# Reading a nanobody interface, side chain by side chain

A tryptophan sits on one strand of the target, a lipocalin-like domain-containing protein from Bacteroidota, with isoleucines and charged residues around it. The starting nanobody meets this site with all three CDR loops. All structures here are predicted, and every effect on binding is a computed judgment of the modelled interface, not a measurement.

Target: MLKSRYLLIPCVILMCACGIGTNDPIIGKWQVVKEVNKIKDAKIDTTTIKISNFTYNQFNFKTAKNLEITTKAKKSSYDYSINDRVLRFVADGKTTHYGIQKVDQDSLVLYREENWANTIRISSTLYFKKVE

Starting nanobody: QVQLQESGGGLVQAGGSLRLSCAASGSTDDIFWMGWYRQAPGKEREQVAGIFITGTTYYADSVKGRFTISRDNDTVYLQMNSLKPEDTAVYYCAAAPWGSFLSGGRLYYWGQGTQVTVSS

The predicted pose of the binder on its target:
């Protein structure tokens, strides 16, 4: 009958999360090389698909918090977050969501859909390559 | 770059008709929606009618049954019948490119506007 006199010493794990984005593959500039844009029109029971290759559209994850989106029309900057493979940012008072379908050193695939009217669903799948 | 040019505005008596046109030029391949807004003096700009590239249309309640939107390639028309003095406004053509959807749906191309005046 020996009583243990050992105190449990709490394991102090030193976690230094310095250098945001040093190994995050999403950080950097991405050039859209393929867009698959869809309009599902329930009123006339159709789906219209437009595929565009090598567009001018770019997403630049400048920091862990700043996203710059460049289109033919405009360059805009947003504060963004990523949780559970969902990219979120607020544009024009509205939260925008992209599903991150793939991300590695060379490739990024984003998906977004939205209702634009009661009978109209719009979606985009964006395929990116990293810009050096 | 997309440029929108409106035409067809003017002065008309109540009960009359006008047809507005909006011709889109430039890099129009990525436009999926075109439509009309209007702004009366001292009021906010309001949506009047729109048409998707699918052909589906919609209208503000205040113009249903009187206005008809249609599209022929990159030109959109607004046929305005049974005009009322409260339809007096500057009418703007607008177009939504896929780029505006990609960045959260904020960026429209806009025309310069055309005046419609309906006298009582």

Numbering is sequential along each chain, not by an antibody scheme. Each variant is compared with the parent sequence, the best design so far. Substitutions are always in the binder.

## Threonine 54 to proline

What happens when proline replaces this CDR2 threonine?

Result: The substitution is computed to be unfavorable. Proline still lies against the target's Ile39 and Asp41, but lacks the hydroxyl that can hydrogen-bond to Asp41. Losing that bond probably explains the cost, so threonine stays.

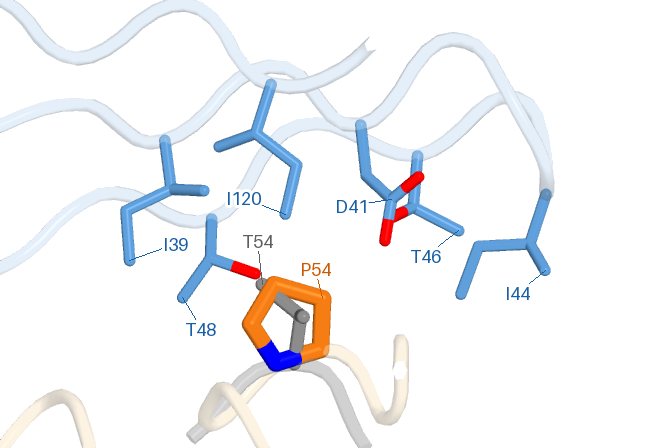
Threonine 54 to proline near Ile39 and Asp41, with the old side chain gray, the new one orange and target residues blue. Dashes in these pictures mark polar contacts in a single prediction; the description keeps to bonds found in a majority of the models.

## Tyrosine 58 to glutamate, phenylalanine 101 to tryptophan

How does an acid in CDR2 combine with a larger ring in CDR3?

Result: This variant is expected to be a stronger binder and becomes the parent sequence. Trp101 keeps most of phenylalanine's contacts, including target Arg112, Trp116 and Ile122, and adds a hydrogen bond to Ser124. Glu58 only grazes target Ala117, where tyrosine had no stable contact. Neither substitution can be credited separately.

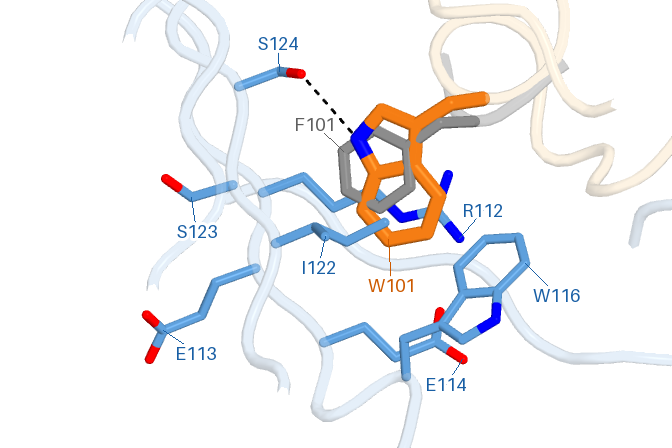
Phenylalanine 101 to tryptophan among target Arg112, Trp116, Ile122 and Ser124.

## Leucine 102 to phenylalanine, serine 103 to leucine

What does extra hydrophobic bulk do in CDR3?

Result: The pair is computed to be favorable, and both substitutions are carried forward. Phe102 trades target Leu126 for Phe59. Leu103 settles against target Ile69 and Phe89, its backbone hydrogen bond moving from Tyr78 to Thr96. Together they plausibly bury more nonpolar surface.

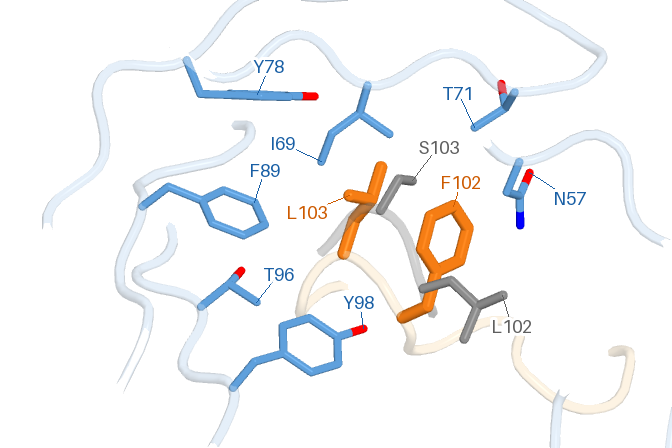
Leucine 102 to phenylalanine and serine 103 to leucine near target Ile69, Tyr78, Phe89 and Thr96.

## Phenylalanine 102 to leucine, glycine 105 to aspartate

And if leucine returns while a nearby glycine gains a charge?

Result: A weaker binder is expected, so the parent sequence stands. Asp105 forms a salt bridge with target Lys74, but Leu102 gives up Asn57 and Phe59 for Leu126, and binder Leu103 leaves Phe89. The new charge pair apparently cannot offset these shifts.

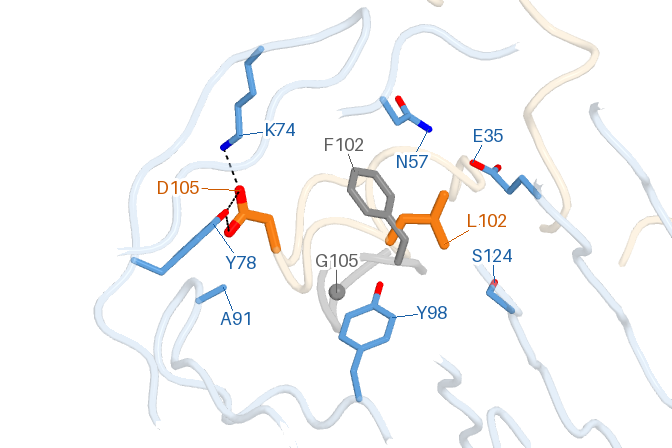
Phenylalanine 102 to leucine and glycine 105 to aspartate near target Asn57, Lys74 and Tyr98.

## Proline 97 to threonine

Does it matter if this CDR3 proline becomes threonine?

Result: The change is computed to be favorable and enters the parent sequence. Neither residue holds a steady contact, so the effect seems indirect, perhaps through a freer backbone. Elsewhere, binder Asp30 gains a salt bridge to target Lys50, while binder Ile53 and Thr56 reach Ile39 and Ile120.

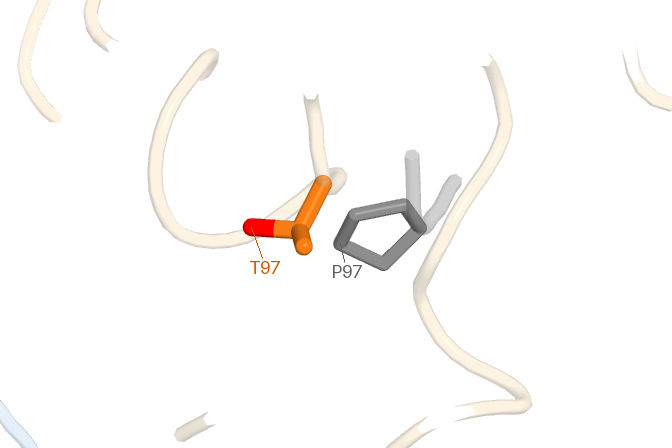
Proline 97 to threonine, with no target residue close enough to draw.

## Tryptophans 98 and 101 to leucine

Can leucines stand in for both CDR3 tryptophans?

Result: This variant is expected to be a much weaker binder and is dropped. Leu98 loses target Lys38 and Ile122, though it reaches Lys50. Leu101 loses the packing against Arg112 and Glu114 and the hydrogen bond to Ser124. The smaller side chains probably leave these strands poorly covered.

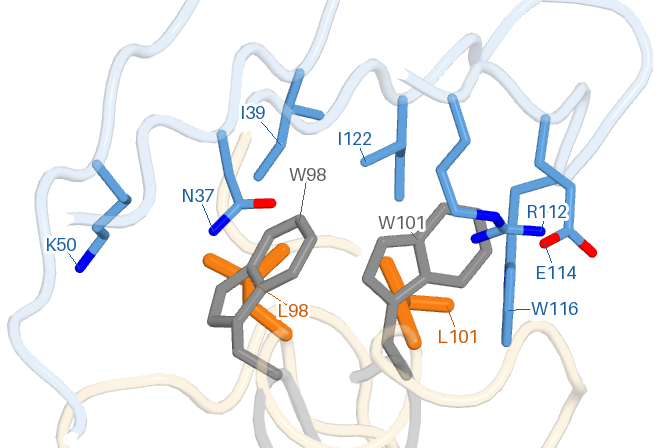
Tryptophans 98 and 101 to leucine near target Ile39, Arg112, Glu114 and Ile122.

## Tryptophan 101 to phenylalanine, phenylalanine 102 to leucine

What follows from restoring both starting residues here?

Result: The pair is computed to be roughly neutral, leaving the parent sequence unchanged. Phe101 covers much the same target surface without hydrogen-bonding to Ser124, which suggests that bond is dispensable. Leu102 touches less than phenylalanine but retains target Asn57, Phe59 and Leu126.

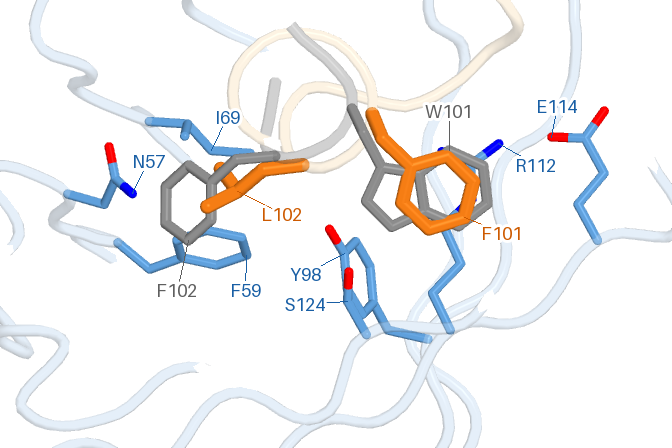
Tryptophan 101 to phenylalanine and phenylalanine 102 to leucine near target Phe59, Arg112 and Ser124.

## Tryptophan 101 to lysine, tyrosine 109 to phenylalanine

How does CDR3 fare with a new positive charge and one hydroxyl fewer?

Result: The combination is computed to be highly unfavorable and is discarded. Lys101 pairs with target Glu114, but sits near the like-charged Arg112 and loses Trp116. Position 109 loses only a glancing contact with target Ala73, making lysine the likelier cause.

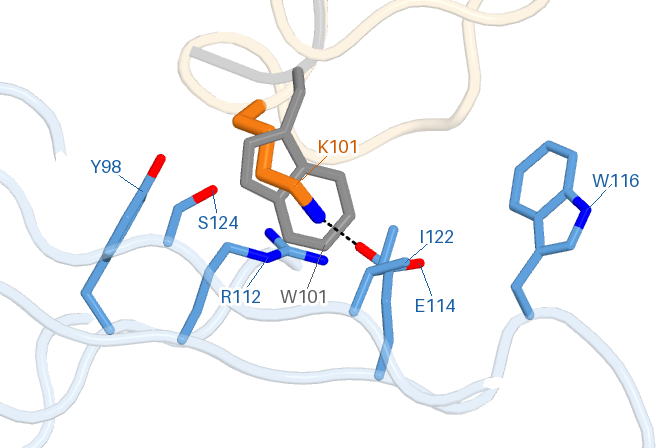
Tryptophan 101 to lysine near target Arg112, Glu114 and Trp116.

## Aspartate 29 to proline

Does CDR1 need this acid near target Lys50?

Result: Predicted binding is essentially unchanged, and the parent sequence stays. The hydrogen bond to Lys50 comes from the binder's backbone, and proline preserves it.

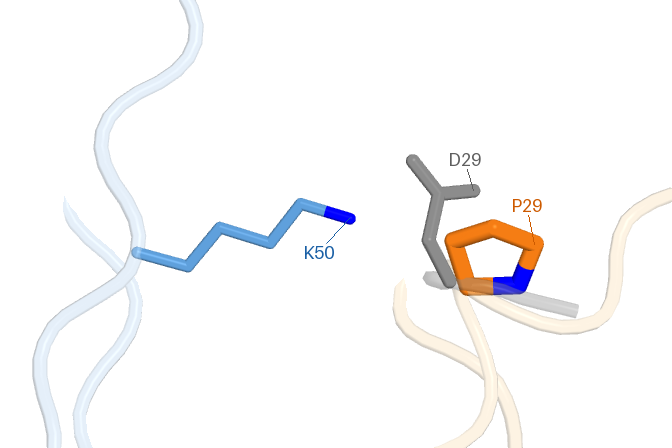
Aspartate 29 to proline beside target Lys50.

## Aspartate 29 to glutamate

What about a longer acid there?

Result: This too is computed to be neutral and is not adopted. The backbone bond to target Lys50 persists, and the extra reach yields no salt bridge.

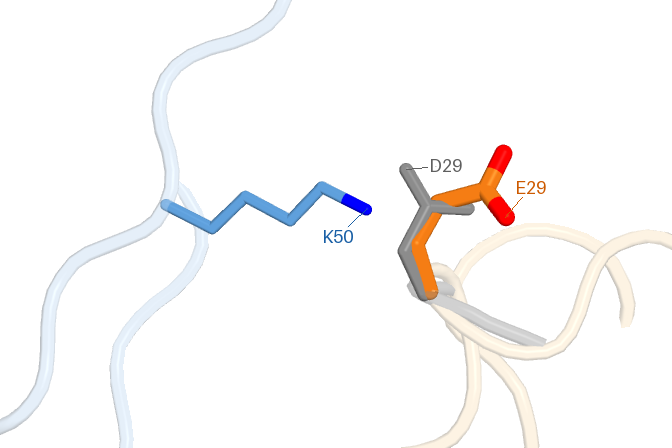
Aspartate 29 to glutamate beside target Lys50.

## Tryptophan 101 to isoleucine

Will a branched hydrophobic side chain serve here?

Result: The variant is expected to be a weaker binder, so tryptophan remains. Ile101 keeps the backbone bond to target Arg112 but packs only against Ile122, losing Glu114, Trp116 and Ser124. This isolated substitution suggests that the site prefers a broad ring.

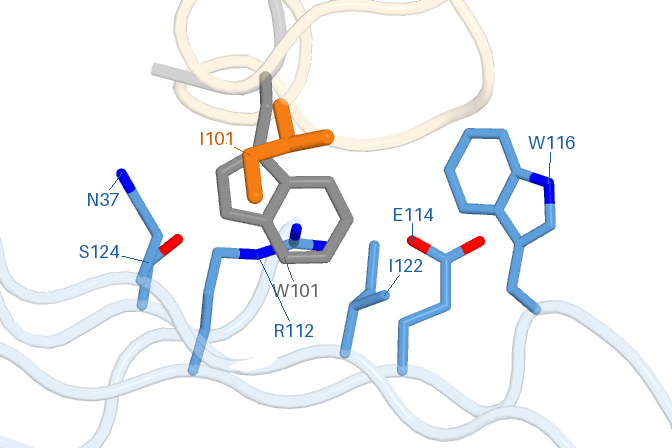
Tryptophan 101 to isoleucine near target Arg112, Trp116 and Ile122.

## Phenylalanine 32 to glutamate, tyrosine 108 to valine

What if rings in CDR1 and CDR3 give way to an acid and a valine?

Result: A much weaker binder is expected, and the variant is set aside. In the parent sequence both rings touch target Trp116, and Phe32 also meets Ile39 and Ile122. A charge probably suits that nonpolar patch poorly, but the variant cannot be placed reliably, so its contacts are unknown.

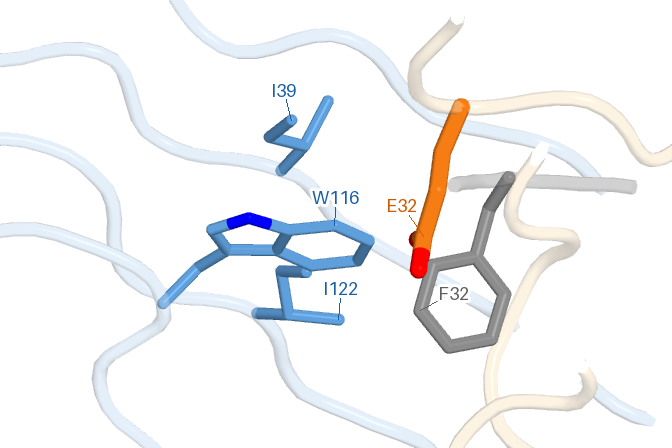
Phenylalanine 32 to glutamate with target Ile39, Trp116 and Ile122.

## Glycine 104 to aspartate

How does aspartate fare at this CDR3 glycine, near target Arg112?

Result: It is computed to be unfavorable, and glycine stays. Aspartate merely brushes target Ala91, Thr96 and Arg112, as glycine did, and forms no salt bridge. Contacts of binder Trp101 and Phe102 shift, hinting at a disturbed loop.

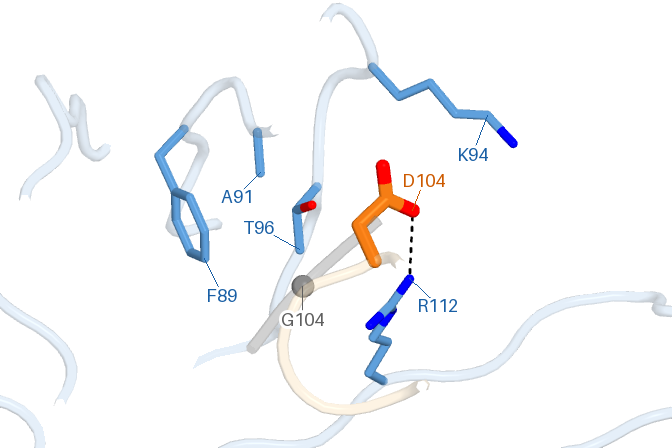
Glycine 104 to aspartate near target Ala91, Thr96 and Arg112.

## Phenylalanine 102 to leucine, tyrosine 108 to phenylalanine

What do these two CDR3 substitutions do together?

Result: The variant is expected to bind about as well as the parent sequence, which is retained. Phe108 rests on target Trp116 as tyrosine did, and Leu102 holds Asn57, Phe59 and Leu126. Leucine's repeated tolerance suggests that aspartate 105 caused the earlier setback, although that parent differed.

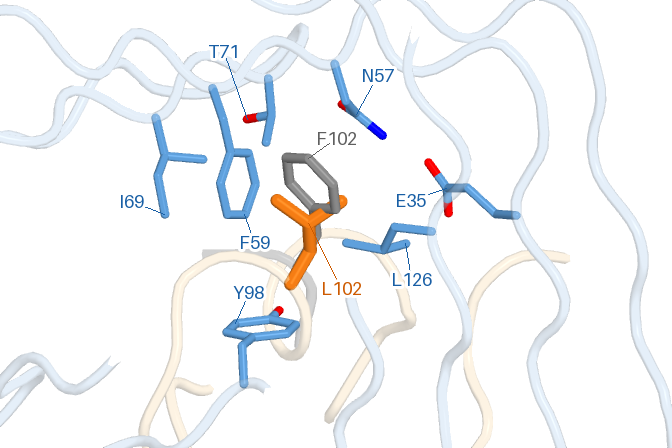
Phenylalanine 102 to leucine near target Asn57, Phe59 and Leu126.

## Threonine 56 to isoleucine, tryptophan 101 to phenylalanine

How does a nonpolar CDR2 residue combine with a smaller CDR3 ring?

Result: The pair is computed to be unfavorable and is not kept. Ile56 touches target Asp41 and Ile120 but cannot hydrogen-bond to the acid, while Phe101 loses Trp116 and its bond to Ser124. Since phenylalanine was tolerated earlier, position 56 is the likelier cause.

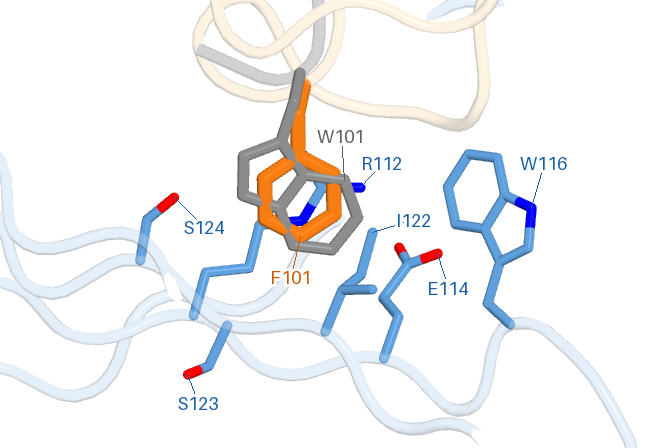
Tryptophan 101 to phenylalanine near target Arg112, Trp116 and Ser124.

## Phenylalanine 32 to histidine, alanine 96 to isoleucine

What about a polar ring in CDR1 and more bulk in CDR3?

Result: This variant is expected to be a far weaker binder and is rejected. His32 keeps target Ile39 and Trp116 but loses Ile122, while Ile96 touches Trp116 as alanine did. Polarity or crowding may be responsible; the contacts alone hardly explain so large a drop.

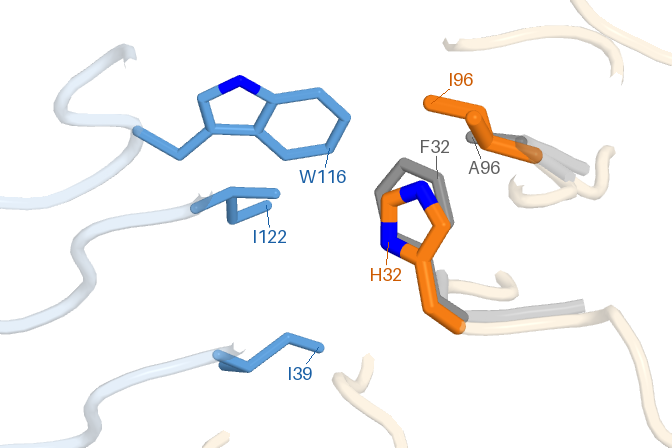
Phenylalanine 32 to histidine and alanine 96 to isoleucine near target Ile39, Trp116 and Ile122.

## What the target wants

The best design carries Glu58, Thr97, Trp101, Phe102 and Leu103. Its interface is confidently modelled, and it is expected to be a much stronger binder than the start.

Final nanobody: QVQLQESGGGLVQAGGSLRLSCAASGSTDDIFWMGWYRQAPGKEREQVAGIFITGTTEYADSVKGRFTISRDNDTVYLQMNSLKPEDTAVYYCAAATWGSWFLGGRLYYWGQGTQVTVSS

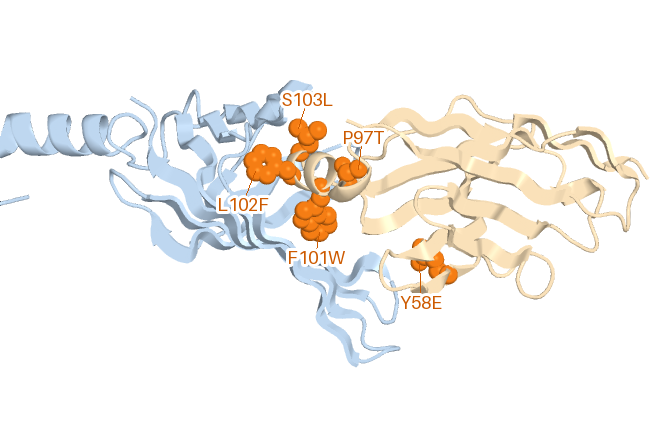
The final complex, target pale blue and binder pale orange, with side chains that differ from the start as orange spheres.

The predictions favor aromatic cover for the target's Ile39, Trp116 and Ile122, supplied by binder Phe32, Trp98, Trp101 and Tyr108. Phenylalanine can also serve at 101 or 108. They favor hydrophobic residues at binder 102 and 103, facing target Phe59 and Ile69, and threonines at 54 and 56 to hydrogen-bond with target Asp41. Binder position 97 does better with threonine than proline, while 29 tolerates change.

They disfavor aliphatic or charged residues at binder 101 and aspartate at 104. Judging from paired substitutions only, they also argue against polar residues at 32, added bulk at 96, smaller side chains at 98 or 108, and aspartate at 105.